# Fitting a nanobody to a putative pre-16S rRNA nuclease

The site posed a problem of mixed chemistry: a helix crowded with acidic and basic side chains lay beside hydrophobic residues on strands and loops. A binder had to cover the nonpolar surface without stranding the neighbouring charges away from water or a partner. The target was the putative pre-16S rRNA nuclease of Caldanaerobacter subterraneus subsp. tengcongensis, and the binder was a nanobody (VHH). All structures were modelled, and every verdict on binding is a prediction drawn from them, not a measurement.

Target sequence: MRVLGLDVGDKTIGVAISDVSSTIAQGITTIRRKSFVEDVKAIEEIVKKYSVEKVVVGLPKNMNGSIGPQGEKVIKFGEKLREVLRIPVVFWDERLTTLQAERFLIEGVDMSRGKRKKVIDKLAATIILQSYLDSQKNS

Starting nanobody: EVQLVESGGGLVQAGGSLRLSCVASGIPISKVLVAWYRQPPGNERDWVATILGDHTVYADSVKGRFTVSRDNAKNTLYLQMNSLEPEDTATYYCWDDEHQIWGQGTLVTVSS

Structure prediction before any mutation:
């Protein structure tokens, strides 16, 4: 199944997609936010284009695990997206995403610390989706 | 086995109140994201509210009238519905995000 990963920010939505076997995530675009209706339409077009069967939404939390104003906005967005898309939408904790992303980059790619930080910042949606996909491979 | 069982639905007059329950088994409701949805007759499911930990987020259509609470000892989620309107008539479902499961639903009918 092909899975879509979203990093929902105030001004942009980062978008990543999986292969058909739900194994490897890759970033595909960044949506500049306009309105909820327009943002959802852009996501619907991607879902149709790639025959996406599930959406993973990164859920930002404070360091102590609580939900702040950004997390509230993301929950509202993801829940309304679930209404519109009619496919599964899953929230995924972004705090675990950073740790798993660092392991992925260290194990798979040899990269300077400065360049690694830049790659992590640019790949937020990919990191969210890859962390989710890896969690689903347990036995 | 993971299950969600809703109860507390029924017939109520407009302006009235009703409290729904969602009893979970096989999952500890205290640390998972759980939501209330509703399906009006002949329509699709609409989001009502979501709870994670002690934090609750409401759909605009119910904010100020509906309150979600949780009893962790009973592994139960509640939906207190006040100032009910005929437009609130629906089958109400609870939803567990981690396992992607629905309960069976409980019907609420609000008469004018």
């Amino acid at each position: 199944m092909r899975v879509l990963g979203l990093d929902v920010g105030d001004k942009t939505i980062g978008v990543a997609i999986s292969d058909v076997s739900s194994t490897i995530a890759q970033g595909i675009t960044t949506i500049r936010r306009k309105s909820f209706v327009e943002d959802v339409k852009a996501i619907e077009e991607i879902v149709k284009k790639y025959s996406v069967e599930k959406v993973v939404v990164g859920l930002p939390k404070n360091m102590n695990g609580s939900i702040g104003p950004q997390g509230e906005k993301v929950i509202k967005f993801g829940e309304k997206l679930r209404e519109v898309l009619r496919i599964p939408v899953v929230f995924w904790d972004e705090r675990l995403t950073t740790l798993q992303a660092e392991r992925f980059l260290i194990e798979g790619v040899d990269m300077s610390r400065g360049k690694r930080k830049k790659v992590i910042d640019k790949l937020a949606a990919t990191i969210i989706l890859q962390s989710y996909l890896d969690s689903q491979k347990n036995s | 086995e993971v299950q969600l069982v809703e109860s507390g639905g029924g017939l109520v007059q407009a302006g009235g109140s009703l409290r729904l329950s969602c009893v979970a088994s096989g999952i500890p409701i205290s640390k998972v994201l759980v939501a209330w949805y509703r399906q009006p007759p002949g329509n699709e499911r609409d989001w009502v509210a979501t709870i994670l930990g002690d934090h609750t987020v409401y759909a605009d259509s119910v904010k100020g009238r509906f309150t979600v609470s949780r009893d962790n000892a009973k592994n139960t989620l509640y939906l207190q519905m006040n100032s009910l309107e005929p437009e609130d008539t629906a089958t109400y479902y609870c939803w567990d995000d981690e396992h992607q499961i629905w309960g069976q639903g409980t019907l609420v009918t609000v008469s004018s």

Numbering runs sequentially along each chain, with no antibody scheme. The target's helical face presented E72, I75, K76, E79, R82 and E83, with I67 on a loop and V90 and F91 on a strand. Each mutant was made from the template, meaning the best design up to that point.

## 1. T50I

T50I, in CDR2, greatly reduced predicted binding. Threonine had rested against target I75 while hydrogen bonding to target E79. Isoleucine replaced its hydroxyl with a larger hydrocarbon group, and the mutant could not be placed reliably on the target. The lost hydrogen bond and extra bulk beside a carboxylate were plausible causes. T50 stayed.

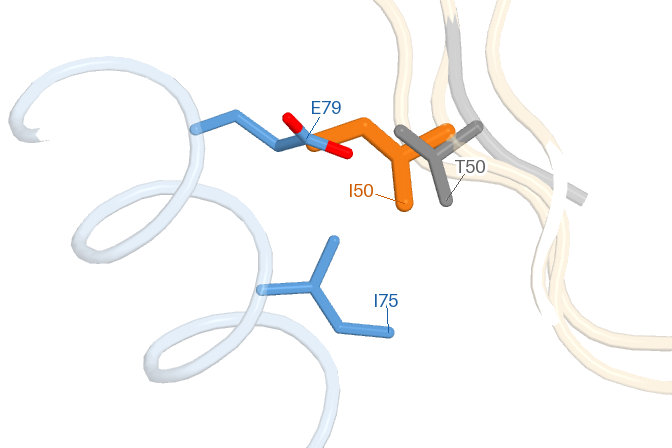
T50I laid onto the template's pose, with the old side chain gray, the new one orange, and target I75 and E79 blue. The close-ups each come from a single predicted structure, whose polar contacts are dashed; a bond that most other predictions lack is treated as absent in the text.

## 2. L52V

L52V, also in CDR2, greatly improved predicted binding. Leucine and the shorter valine both lay against target I67, so the position kept its hydrophobic partner. The gains appeared elsewhere: binder Y37 now packed against target E79, and binder D97 against target V90 and F91. A more compact side chain may have let the rest of the binding face settle closer. This mutant became the template.

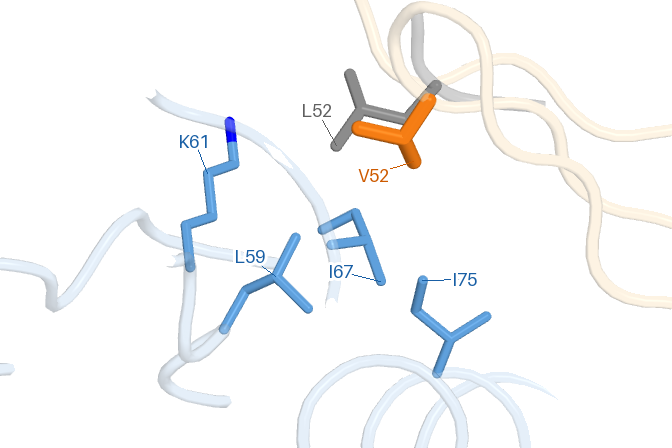
L52V with target L59, K61, I67 and I75.

## 3. D97T

With D97T in CDR3, predicted binding was sharply reduced. Aspartate had formed a salt bridge with target R82, touched target V90 and F91, and hydrogen bonded to the F91 backbone. The mutant gave no dependable binding geometry. Threonine branches close to the main chain, and its hydroxyl may have fallen short of that backbone partner. The change was dropped.

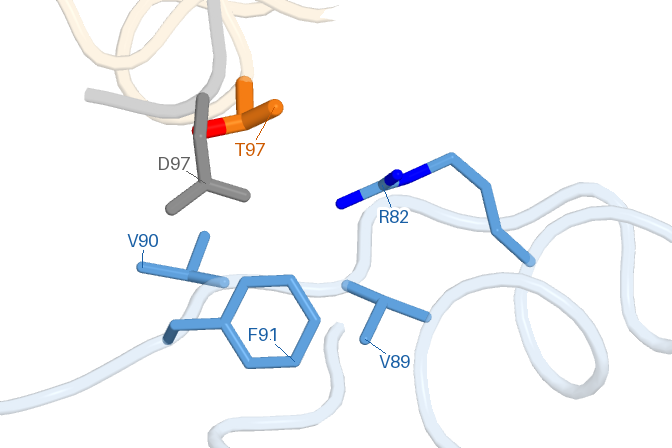
D97T with target R82, V89, V90 and F91.

## 4. D97M

D97M also reduced predicted binding by a wide margin. Methionine offered a flexible nonpolar chain near target V90 and F91, but no good substitute for aspartate's polar contacts, and the arrangement of the complex became uncertain. An exposed backbone group on a strand generally needs a hydrogen-bonding partner once covered, which could explain why hydrophobicity did not suffice. The template kept D97.

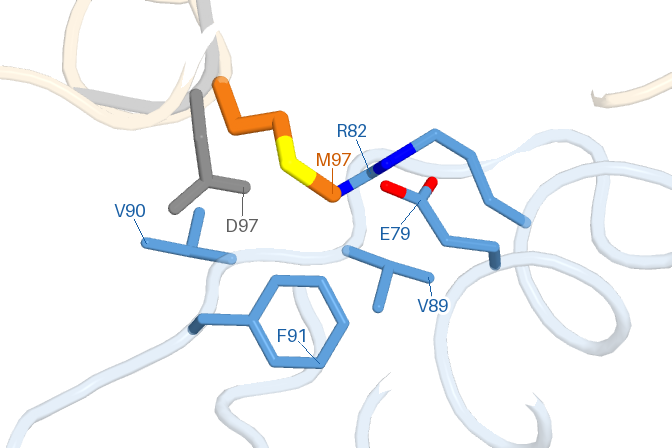
D97M laid onto the template's pose, near target E79, R82, V89, V90 and F91.

## 5. W95E

Predicted binding was strongly reduced by W95E in CDR3. Tryptophan had lain against target R82, whereas glutamate found no lasting contact despite its complementary charge. Binder W47 lost its packing and backbone hydrogen bond with target E83, and binder D46 no longer sat near that like charge. New contacts from binder W47 to target I75 and binder V52 to target L59 did not compensate. The broad ring probably supported the arginine in a way a carboxylate could not, and W95 was retained.

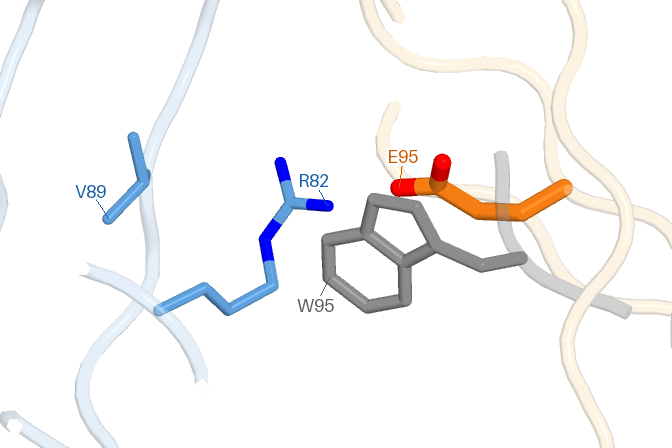
W95E with target R82 and V89.

## 6. D97E

D97E left predicted binding greatly reduced. Glutamate preserved the negative charge that had paired with target R82 and added only a methylene group, yet no trustworthy pose emerged. Charge alone was evidently insufficient. The extra length may have carried the polar tip past the spot where aspartate met the backbone of target F91. The template stood.

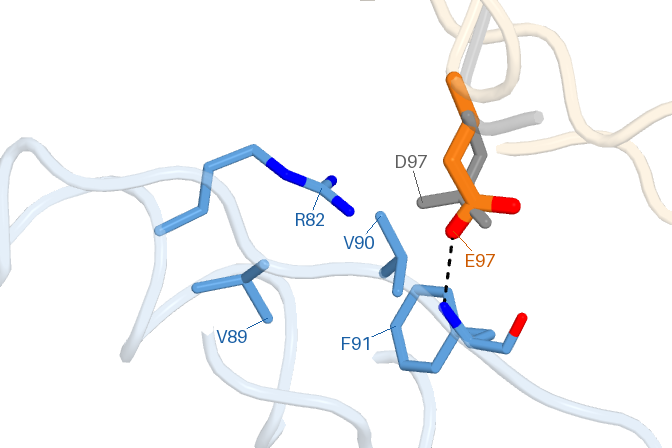
D97E with target R82, V89, V90 and F91.

## 7. V52E

V52E reduced predicted binding severely. Valine had made a nonpolar contact with target I67, and with glutamate the nanobody's placement was unresolved. A longer, charged side chain probably fitted poorly here, since isoleucine offers nothing to replace the water that a carboxylate sheds on burial. V52 was kept.

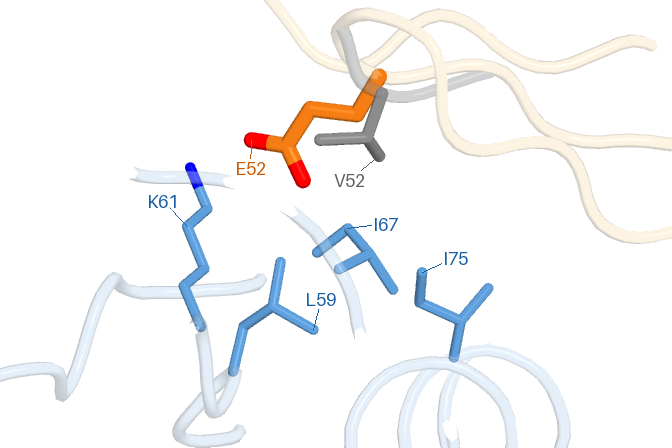
V52E laid onto the template's pose, near target L59, K61, I67 and I75.

## 8. V52I

With V52I, predicted binding was reduced, though less than with glutamate. Isoleucine met target I67 just as valine had, so the contacts did not explain the difference. Both residues are hydrophobic and branch at the beta carbon. Together with the leucine result, this suggested that even one extra carbon was unwelcome. Valine remained.

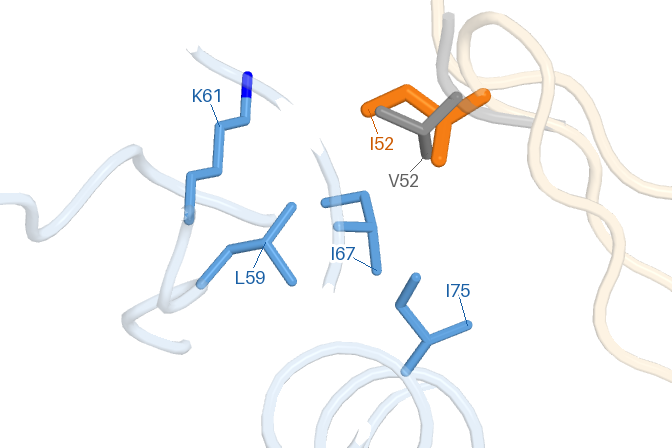
V52I with target L59, K61, I67 and I75.

## 9. L33N

L33N, in CDR1, greatly reduced predicted binding. Leucine had packed against target F91, which asparagine only grazed. Binder D97 also lost its hydrogen bond to the F91 backbone and its contact with target V90, and binder Y37 stopped packing against target E79. Binder Q100 gained a contact with target P88. Leucine's hydrophobic fit seemed to steady the surrounding interface, and L33 stayed.

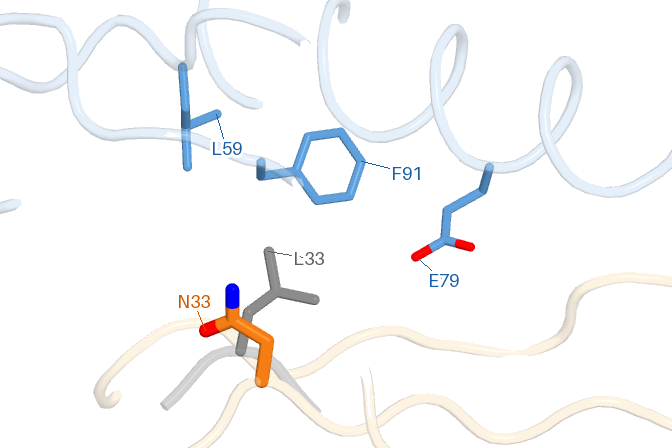
L33N with target L59, E79 and F91.

## 10. Y58L

Predicted binding was reduced by Y58L in CDR2. Tyrosine and leucine each had only marginal contact with target K76, leaving no direct explanation at the interface. An effect on the nanobody's own local structure was possible but not established. The change was not carried forward.

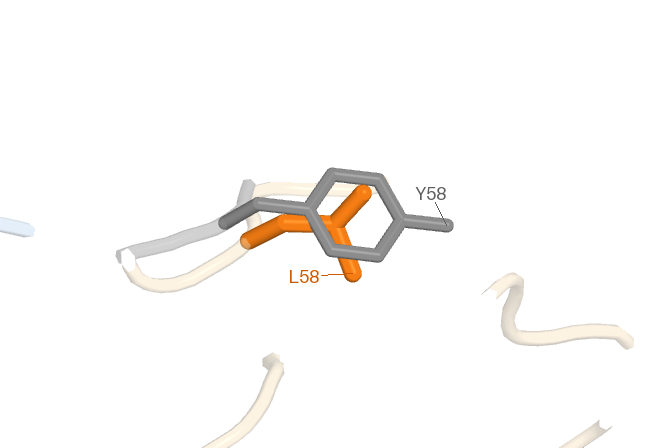
Y58L, with no target residue close enough to be drawn.

## 11. V52F

V52F sharply reduced predicted binding. Valine's contact with target I67 gave way to a complex too uncertain to interpret. Phenylalanine is hydrophobic but much larger, so crowding was a reasonable inference, consistent with valine also outperforming leucine and isoleucine. The template was left as it was.

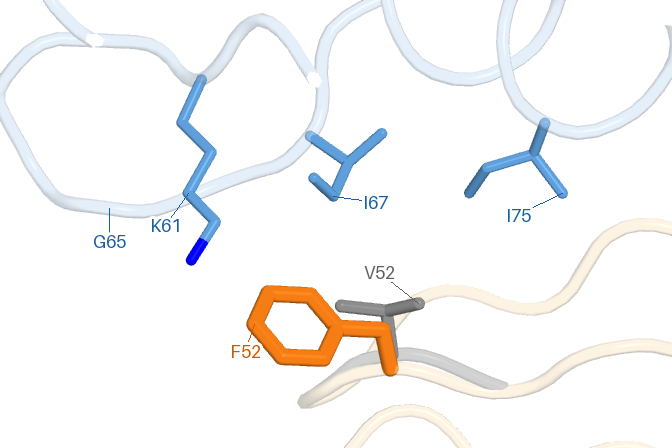
V52F with target K61, G65, I67 and I75.

## 12. V57M

With V57M in CDR2, predicted binding was greatly reduced. Valine had nestled against target E72, I75 and K76, spanning a turn of the helix, and the mutant had no well-defined docking position. Glutamate and lysine have hydrocarbon stems against which a short nonpolar residue can sit. Methionine may have been too long for that close approach, and V57 was retained.

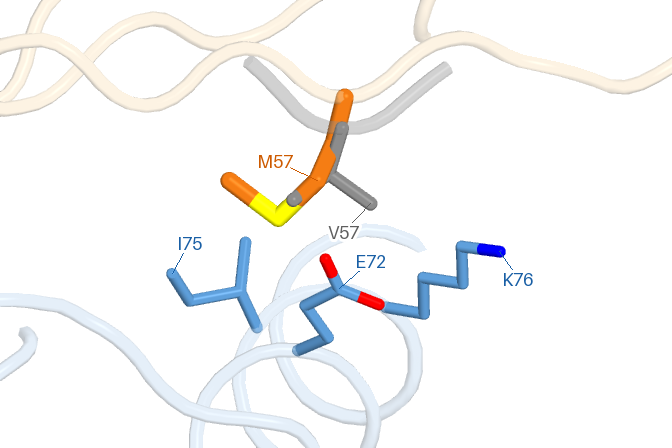
V57M with target E72, I75 and K76.

## 13. D97N

D97N improved predicted binding. Asparagine kept both the packing against target F91 and the hydrogen bond to its backbone, while the salt bridge with target R82 and the contact with target V90 disappeared. The salt bridge was therefore dispensable in the model.

Asparagine has nearly the shape of aspartate, whereas threonine, methionine and glutamate differ in reach or polarity. The series suggested that placing a polar group accurately mattered more than charge. A neutral amide may also have been less costly to bury, though the contacts alone did not account for the gain. The new template carried L52V+D97N.

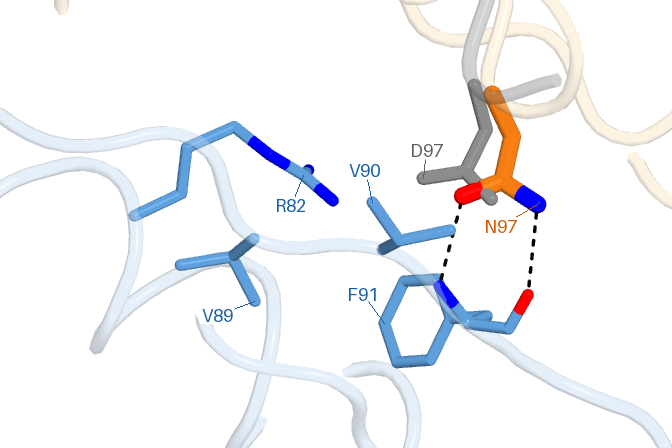
D97N with target R82, V89, V90 and F91.

## 14. Q100A

Predicted binding was improved by Q100A in CDR3. Glutamine had leaned on target V90, while alanine only brushed target P88 and V90. In exchange, binder N97 picked up packing against V90, and the binder's framework residue W102 came against target R82. Trimming the side chain apparently gave its neighbours room to engage. The template now carried L52V+D97N+Q100A.

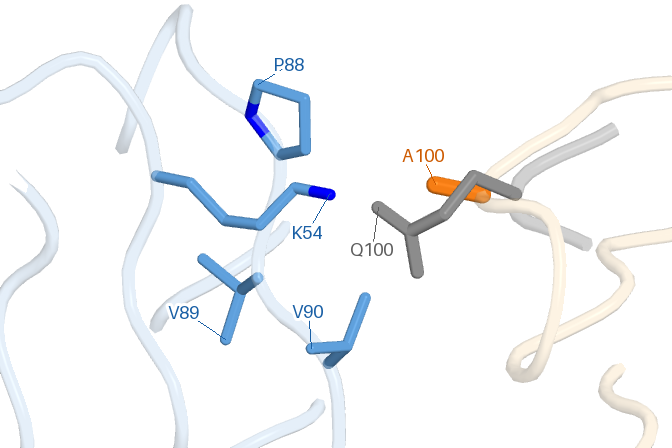
Q100A with target K54, P88, V89 and V90.

## 15. N97W

N97W reduced predicted binding by a large margin. Asparagine had fitted against target V90 and F91 and hydrogen bonded to the F91 backbone, but no reliable complex was obtained with tryptophan. Its bulky ring probably could not occupy the same space or reproduce that bond, in keeping with the other larger residues tried here. N97 stayed.

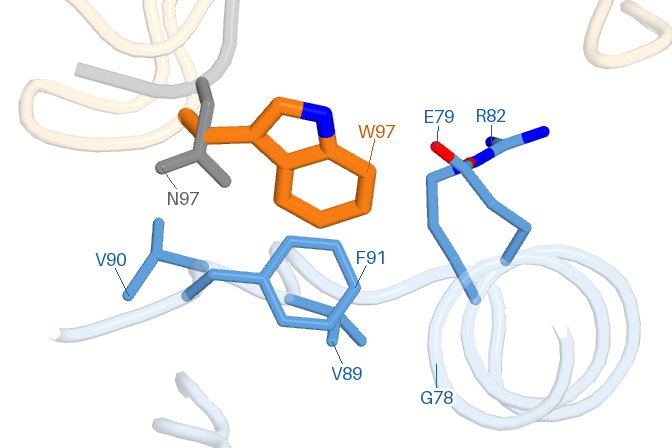
N97W with target G78, E79, R82, V89, V90 and F91.

## The resulting design

The best design overall was L52V+D97N+Q100A. Its predicted binding was greatly improved over the starting nanobody, and its interface was modelled with confidence.

Final sequence: EVQLVESGGGLVQAGGSLRLSCVASGIPISKVLVAWYRQPPGNERDWVATIVGDHTVYADSVKGRFTVSRDNAKNTLYLQMNSLEPEDTATYYCWDNEHAIWGQGTLVTVSS

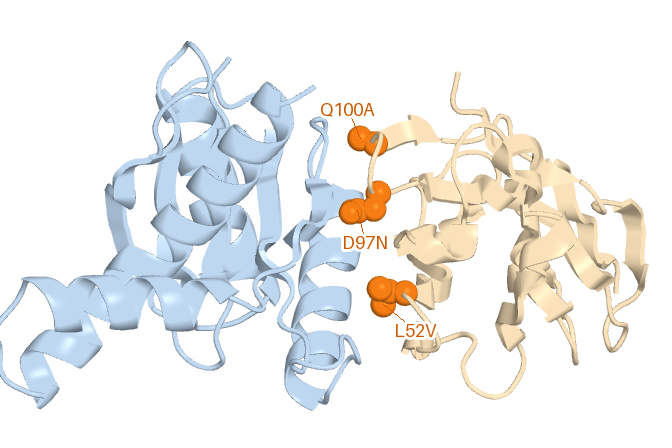
The whole final complex, with the target pale blue, the binder pale orange and the side chains changed by L52V+D97N+Q100A as orange spheres.

## What this target asked of a binder

Along the target helix, the predictions favored binder T50, with a hydroxyl for target E79, compact V57 against target E72, I75 and K76, and aromatic W95 against target R82. Binder Y37, W47, H55 and W102 added ring packing along this helix, the first three with hydrogen bonds, although none was varied.

At the target's strand and loop, the predictions favored hydrophobic binder L33 against target F91 and a small nonpolar residue at binder position 52, best as valine, against target I67. Binder position 97 called for a short polar side chain able to reach the backbone of target F91, with asparagine ahead of aspartate. Alanine was preferred to glutamine at binder position 100.

The predictions argued against extra length or bulk at binder positions 50, 52, 57 and 97, and against threonine at 97 or leucine in place of Y58. They also disfavored the polar or charged replacements tried at 33, 52 and 95, even where an opposite charge lay nearby. Overall, they favored close fit and well-placed hydrogen bonds over added size or charge.